# Varying a nanobody against a Nocardiopsis YybH family protein

Target, a YybH family protein from Nocardiopsis: MTDPRPVTQWPGGDPAKDAARVAEVIAEREDAFNRGDADLFDRRFTADVVVVNAAGRRFEGWAEIHAYHAARLGSRPPGVHTRLTVLASAFPGPGTAVVHTSQLLTTPDGERTTLGTWTMAERDGEWWICSLQQTAVAPQG

Starting nanobody: QVQLVESGGGLVQVGGSLRLSCVVSGSIPSDYIIGWYRQAPGKRREMVADIFPKGRADYAGSVKGRFTISRDNAKKTSYLQMNNVKPEDTGVYYCRLLSSGDYWGQGTQVTVSS

Folding the sequences together gives this model.
């Protein structure tokens, strides 16, 4: 006799197709970061997105996070590169996604890892980022 | 071309008040974040306060309730009102502008005397 917990994945829809589509959004952000293209980097944020970055800074809405990213990507030193890896994605209901990522940031001073949790929403065939929470991976002592 | 000029630093007694100003000159896009950071001797530069283009402010926990940031968009100026200052508020205060670039002022010294 089993009484299993429900799984996150909603049983409807086409999760393989949706997983491919959200991965494309994340790959676009990796490419935009590496090109220093802040417009492309923030292209898929909703107007009312909330971002909490790895330093714990909270940004309310696209205008705030875009001003921040435009400044940071436009002024970064050479030798900064990121690799953004999808660890898992799940679709708890129609047009909704939770995506987990690992970001490896390489700088002249070394490497840092940041974990991300992305909440995404589908509108008219396009996937949008409505929340992004980043967590810095603490160094081991 | 983009320049940030801080003013208003100096000596202030514990519990006193001081107002810092940062004037931005040069050509910048209109949607910018402006804020204040500080650096105590031997410490890393830390965020004090930011104010976003439409006026929302964000504060470090150590200054919340004591400091108030404001901006005058017409004058491209940010103000930091420092009230009830403490010895740990001593340091060099830097204005920071986040726009299409990341710009810093030269800094202004604030010294809180006990």
């Amino acid at each position: 006799m089993t009484d299993p917990r429900p799984v996150t994945q909603w049983p409807g829809g086409d999760p393989a197709k949706d997983a491919a589509r959200v991965a494309e959004v994340i790959a676009e952000r990796e490419d935009a970061f590496n090109r220093g293209d802040a417009d492309l980097f923030d292209r898929r944020f909703t107007a009312d997105v909330v971002v909490v970055n790895a330093a714990g800074r909270r940004f309310e809405g696209w205008a705030e996070i875009h001003a921040y990213h435009a400044a940071r990507l436009g002024s970064r030193p050479p030798g900064v590169h990121t690799r953004l890896t999808v660890l898992a994605s799940a679709f708890p209901g129609p047009g909704t996604a939770v995506v987990h990522t690992s970001q490896l940031l390489t700088t002249p001073d070394g490497e840092r890892t940041t974990l991300g949790t992305w909440t995404m929403a589908e509108r008219d065939g396009e996937w949008w980022i409505c929340s992004l929470q980043q967590t810095a991976v603490a160094p081991q002592g | 071309q983009v320049q940030l000029v801080e003013s208003g630093g100096g000596l202030v007694q514990v519990g006193g008040s001081l107002r810092l100003s940062c004037v931005v000159s040069g050509s910048i896009p209109s949607d910018y974040i402006i804020g204040w950071y500080r650096q105590a001797p031997g410490k890393r530069r830390e965020m004090v306060a930011d104010i976003f283009p439409k006026g929302r402010a964000d504060y470090a926990g150590s200054v919340k309730g004591r400091f108030t940031i404001s901006r005058d968009n017409a004058k491209k100026t940010s103000y930091l009102q420092m009230n009830n200052v403490k010895p740990e508020d001593t340091g060099v205060y830097y204005c920071r502008l986040l726009s299409s670039g990341d710009y810093w002022g030269q800094g202004t010294q604030v010294t809180v005397s006990s």

Residues are numbered sequentially along each chain, not by an antibody scheme.

The site combined a target strand, Arg57 to Glu60, with a helical surface from Trp62 to Ser75. In the binder's CDR2, Asp50 and Asp58 formed salt bridges with target Arg57, Phe52 lay against target Phe59 and Glu64, and Arg56 paired with target Glu60 and Glu64. CDR1's Ile33 and CDR3's Leu98 both rested on target Tyr68.

All structures and binding changes were computed, not measured. Each variant was built on and compared with the template, the best design so far.

## Aspartate 31 to isoleucine, serine 99 to alanine, serine 100 to glycine

By the model, these three replacements made binding more likely, and the variant became the template. Binder Asp31 had only grazed target Ala67, whereas Ile31 packed against target Ala63, and binder Pro53 gained contact with target Glu64. Ala99 lost Ser99's backbone hydrogen bond to target Ala71, while Gly100 stayed in light contact. Better nonpolar packing may have outweighed the lost bond, but no replacement was tested alone.

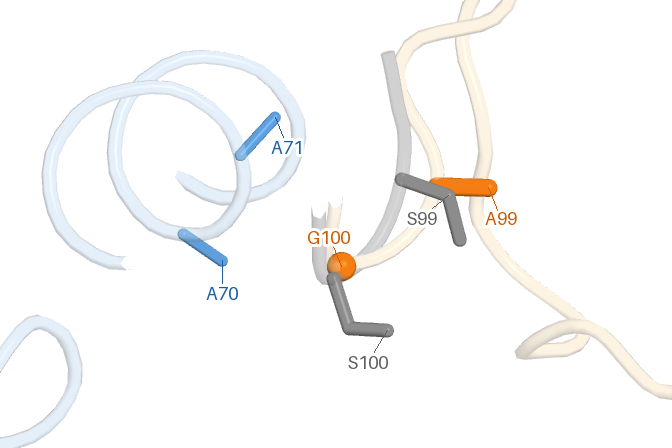
Serine 100 to glycine and serine 99 to alanine, with old side chains gray, new ones orange, and target Ala70 and Ala71 blue. In every panel, a dashed line is a polar contact in that particular model; the text counts only contacts that most of the models share.

## Glycine 100 to valine

Valine here left the nanobody far less likely to bind, by the model, and was dropped. Gly100 had brushed target Ala70 and Ala71; Val100 held no lasting contact. So small a loss hardly explains the result, and a branched side chain may instead have strained the loop.

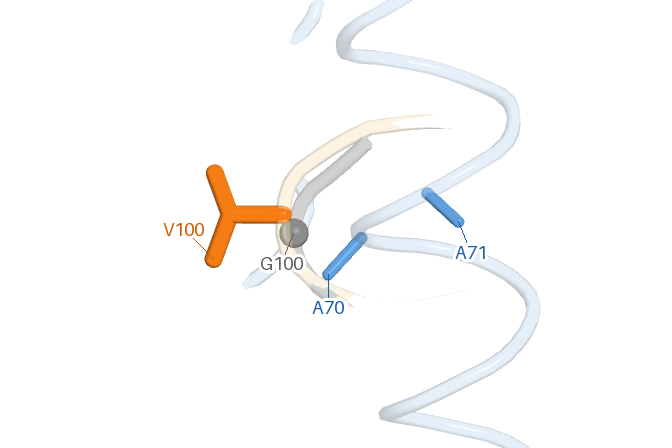
Glycine 100 to valine, beside target Ala70 and Ala71.

## Aspartate 58 to glutamate

The model judged this variant more likely to bind, so it became the template. Binder Asp58's salt bridge with target Arg57 gave way to faint contact between the longer Glu58 and target Arg57 and Arg58. Elsewhere, binder Ile31 gained packing against target Trp62. That may have compensated, though the local contacts do not explain the gain.

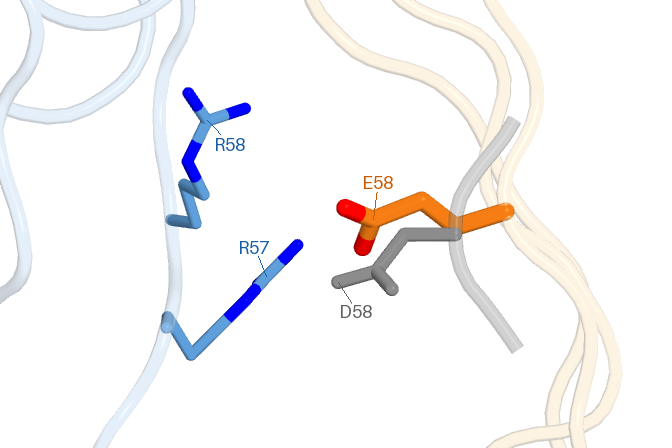
Aspartate 58 to glutamate, near target Arg57 and Arg58.

## Alanine 57 to isoleucine

With isoleucine, binding was about as likely as before in the model, and the template kept alanine. Neither side chain made steady contact with the target. Binder Tyr37 and Met47 picked up contacts with target Arg57 while binder Ile31 lost target Trp62, changes that may have cancelled out.

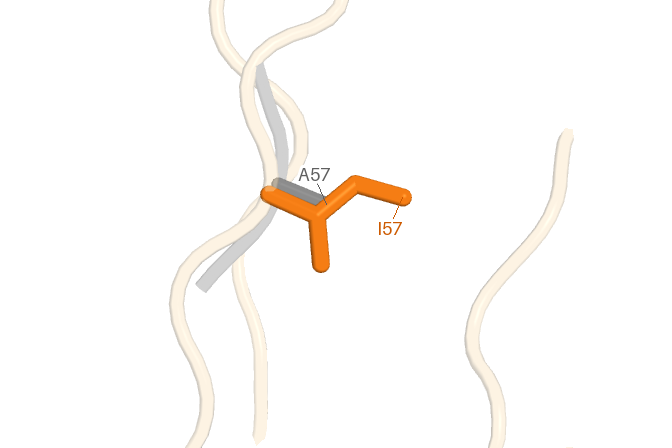
Alanine 57 to isoleucine, with no target residue near enough to draw.

## Serine 30 to lysine, phenylalanine 52 to tyrosine, lysine 54 to leucine

This combination was more likely to bind, by the model, and all three replacements entered the template. Binder Tyr52 kept the ring packing against target Phe59 and Glu64 and added a hydrogen bond to target Arg57. Position 30 still lacked steady contact, and Leu54 skimmed target Ala63 as lysine had. Tyrosine's hydroxyl was a plausible contributor, but its effect was not isolated.

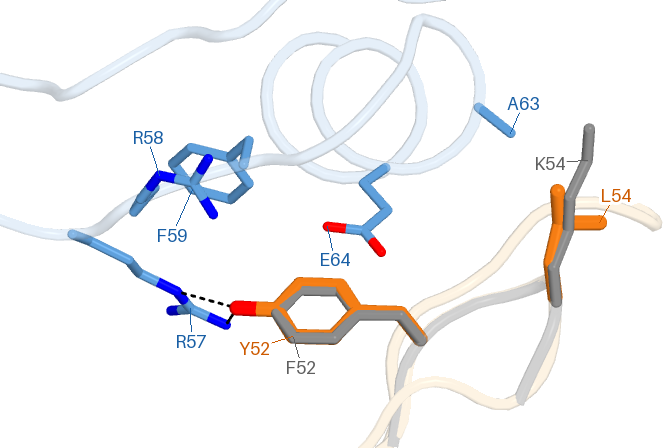
Phenylalanine 52 to tyrosine and lysine 54 to leucine, with target Arg57, Phe59, Ala63 and Glu64.

## Isoleucine 31 to leucine, isoleucine 33 to leucine, proline 53 to tryptophan

Modelled binding became far less likely, and the template stood. Binder Ile31 had covered target Trp62 and Ala67, Ile33 target Ala67 and Tyr68, and Pro53 target Ala63 and Glu64. The variant could not be placed reliably, so its contacts were unknown. Altered branching and a bulky tryptophan may have spoiled a close fit against the helix.

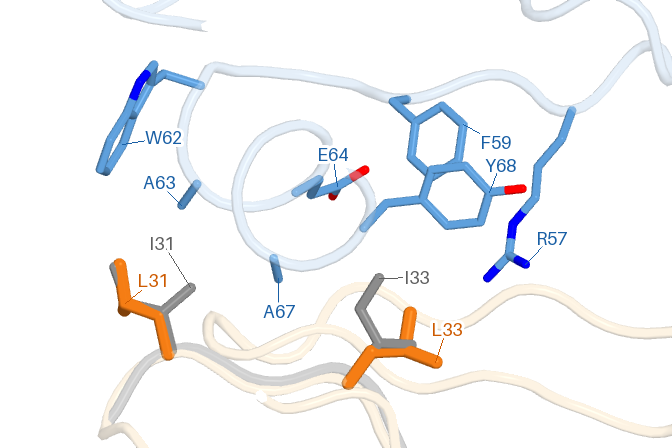
Isoleucines 31 and 33 to leucine, overlaid on the template's pose near target Trp62, Ala67 and Tyr68.

## Tyrosine 52 to isoleucine

The model rated this variant far less likely to bind, and tyrosine stayed. Binder Tyr52 had bonded to target Arg57 and lain against target Phe59 and Glu64; with isoleucine, no dependable arrangement emerged. A short, branched side chain probably could not replace the flat ring.

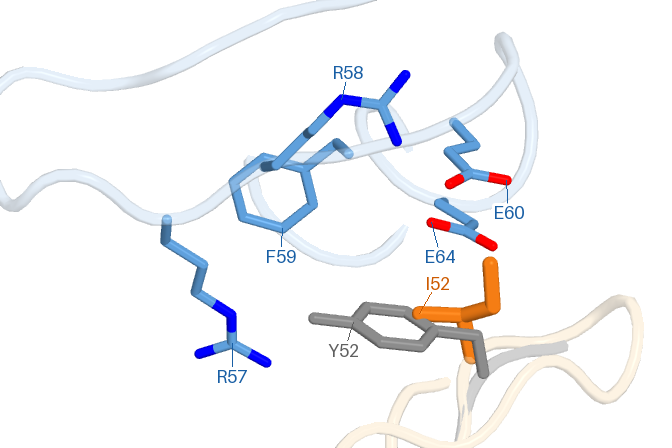
Tyrosine 52 to isoleucine, overlaid on the template's pose beside target Arg57, Phe59 and Glu64.

## Isoleucine 31 to tyrosine

Tyrosine at position 31 raised the modelled likelihood of binding and was carried forward. Binder Ile31 had packed against target Trp62 and Ala67, whereas Tyr31 settled on Trp62 and Ala63. Its broad ring may have better matched the surface formed by tryptophan's indole and alanine's methyl group.

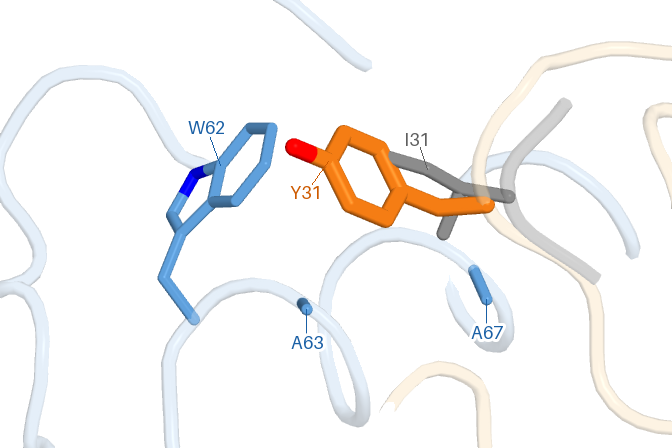
Isoleucine 31 to tyrosine, with target Trp62, Ala63 and Ala67.

## Glycine 100 to proline

The proline variant was less likely to bind, by the model, and was set aside. Binder Pro100 pressed against target Ala70, Ala71 and Gly74, which glycine had only brushed. Binder Gly101 added a backbone hydrogen bond to target Ser75, and binder Tyr31 and Pro53 reached target Ala67. These extra contacts do not explain the decline; proline's rigid backbone may have cost more than they returned.

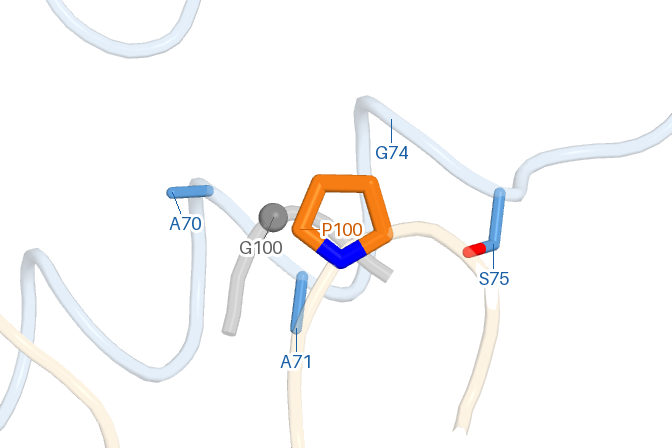
Glycine 100 to proline, with target Ala70, Ala71, Gly74 and Ser75.

## Tyrosine 31 to aspartate

Restoring the original aspartate made binding less likely in the model, so Tyr31 remained. The ring's packing against target Trp62 and Ala63 dwindled to glancing contact with those residues and Ala67. This single replacement suggested that the patch preferred a large ring to a small, charged group.

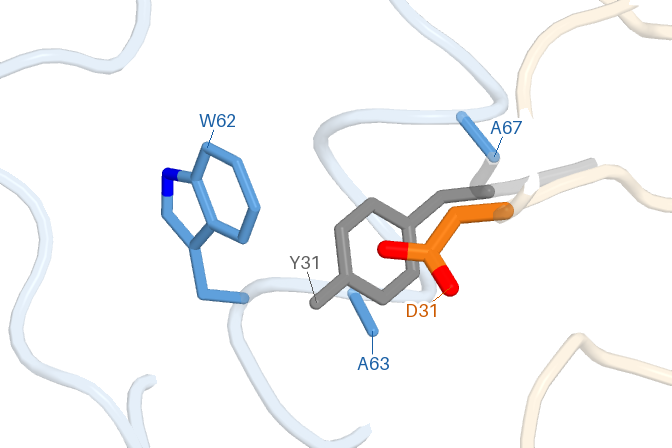
Tyrosine 31 to aspartate, near target Trp62, Ala63 and Ala67.

## Tyrosine 52 to histidine

By the model, histidine made the nanobody far less likely to bind, and it was not kept. Binder His52 still bonded to target Arg57 and touched target Phe59, but traded target Glu64 for Tyr68. The nanobody shifted, moving its Tyr31 from target Trp62 and Ala63 to Ala67 and Ala70. The smaller, more polar ring apparently preserved the hydrogen bond without preserving the overall fit.

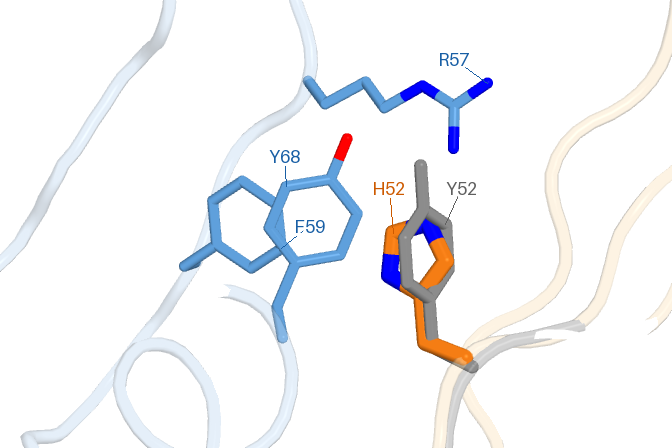
Tyrosine 52 to histidine, with the template overlaid on the new pose near target Arg57, Phe59 and Tyr68.

## Arginine 56 to phenylalanine

The predicted likelihood of binding fell sharply, leaving the template unchanged. Binder Arg56 had formed salt bridges with target Glu60 and Glu64 and a hydrogen bond to the backbone of target Arg58. Phenylalanine offers neither charge nor side-chain donors, which probably explains why no convincing complex was found.

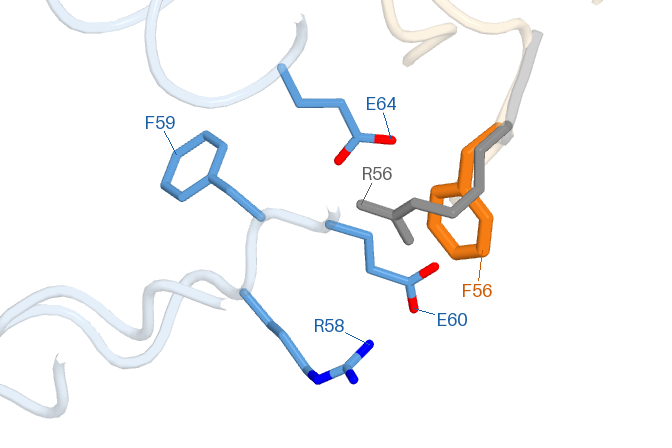
Arginine 56 to phenylalanine, overlaid on the template's pose beside target Arg58, Glu60 and Glu64.

## Tyrosine 31 to serine, tyrosine 32 to glutamine, glycine 100 to arginine

Together these gave a variant far less likely to bind, by the model, and none was retained. Binder Ser31 lost the packing against target Trp62 and Ala63, while Gln32 grazed target Ala67 as tyrosine had. Binder Arg100 gained a salt bridge with target Asp39 and packing against target Ala70. Losing the ring at 31, the flexibility at 100, or both may have outweighed those gains.

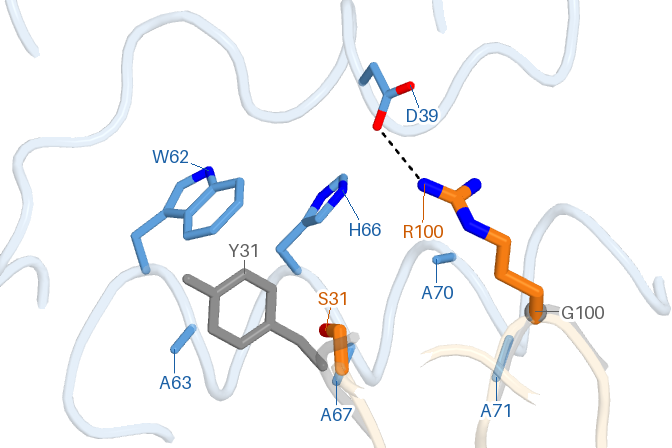
Glycine 100 to arginine and tyrosine 31 to serine, with target Asp39, Trp62, Ala63 and Ala70.

## Tyrosine 52 to leucine, arginine 56 to glycine, glycine 100 to aspartate

The model found binding far less likely, and the template was kept. The variant had no trustworthy placement. It lacked both the ring that had met target Phe59 and the charge that had paired with target Glu60 and Glu64, though the effects of the three replacements could not be separated.

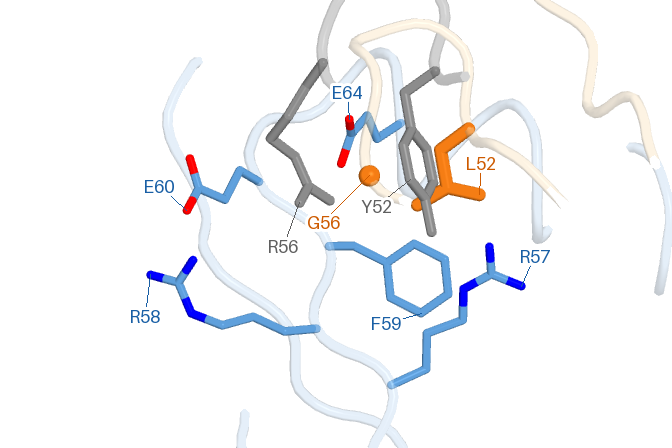
Tyrosine 52 to leucine and arginine 56 to glycine, with target Arg57, Phe59, Glu60 and Glu64.

## Tyrosine 52 to phenylalanine, arginine 56 to lysine, leucine 98 to phenylalanine

This variant was far less likely to bind, by the model, and was discarded. Its position on the target was uncertain. Binder Phe52 had been tolerated earlier, which pointed tentatively to the other replacements. Lysine may not have reproduced arginine's spread of bonds, and Phe98 may have crowded target Tyr68 and Ala71, where leucine had fitted.

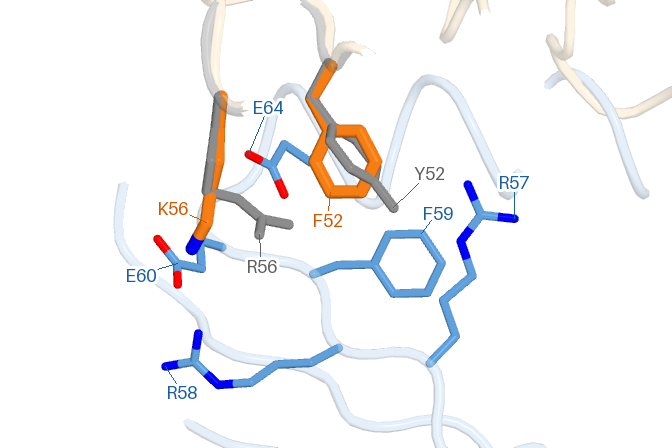
Tyrosine 52 to phenylalanine and arginine 56 to lysine, overlaid on the template's pose near target Arg57, Phe59, Glu60 and Glu64.

## The final design

The best design was the template established by isoleucine 31 to tyrosine: QVQLVESGGGLVQVGGSLRLSCVVSGSIPKYYIIGWYRQAPGKRREMVADIYPLGRAEYAGSVKGRFTISRDNAKKTSYLQMNNVKPEDTGVYYCRLLAGGDYWGQGTQVTVSS

It differed from the start by Lys30, Tyr31, Tyr52, Leu54, Glu58, Ala99 and Gly100. By the model, it was far more likely to bind than the starting nanobody, and its interface was predicted with confidence.

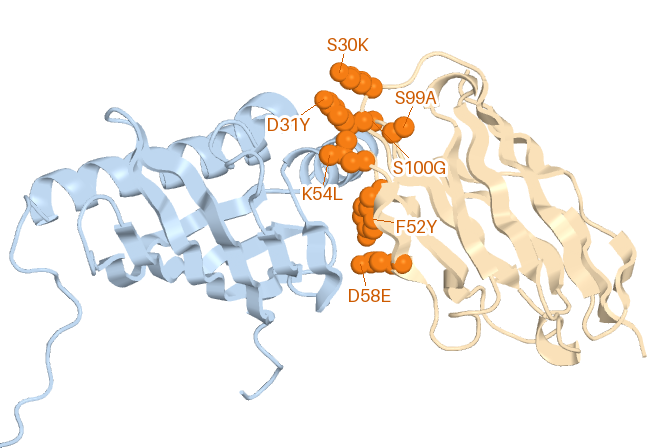
The final complex, with the target pale blue, the binder pale orange, and side chains that differ from the start as orange spheres.

## What the predictions favored

In CDR2, the predictions favored a six-membered aromatic ring at 52, with tyrosine reaching target Arg57, Phe59 and Glu64, and arginine at 56, facing target Glu60 and Glu64. Binder Asp50, never varied, supplied a salt bridge to target Arg57.

Along the helix, they favored tyrosine at binder position 31, against target Trp62 and Ala63. Binder Ile33, Pro53, Leu54 and Leu98 completed the nonpolar packing, although none was tested alone. Glutamate was preferred to aspartate at 58, and glycine to valine or proline at 100.

The binder changes to avoid, by these predictions, were aspartate at 31, aliphatic residues or histidine at 52, and giving up Arg56 or Gly100, even in exchange for extra contacts.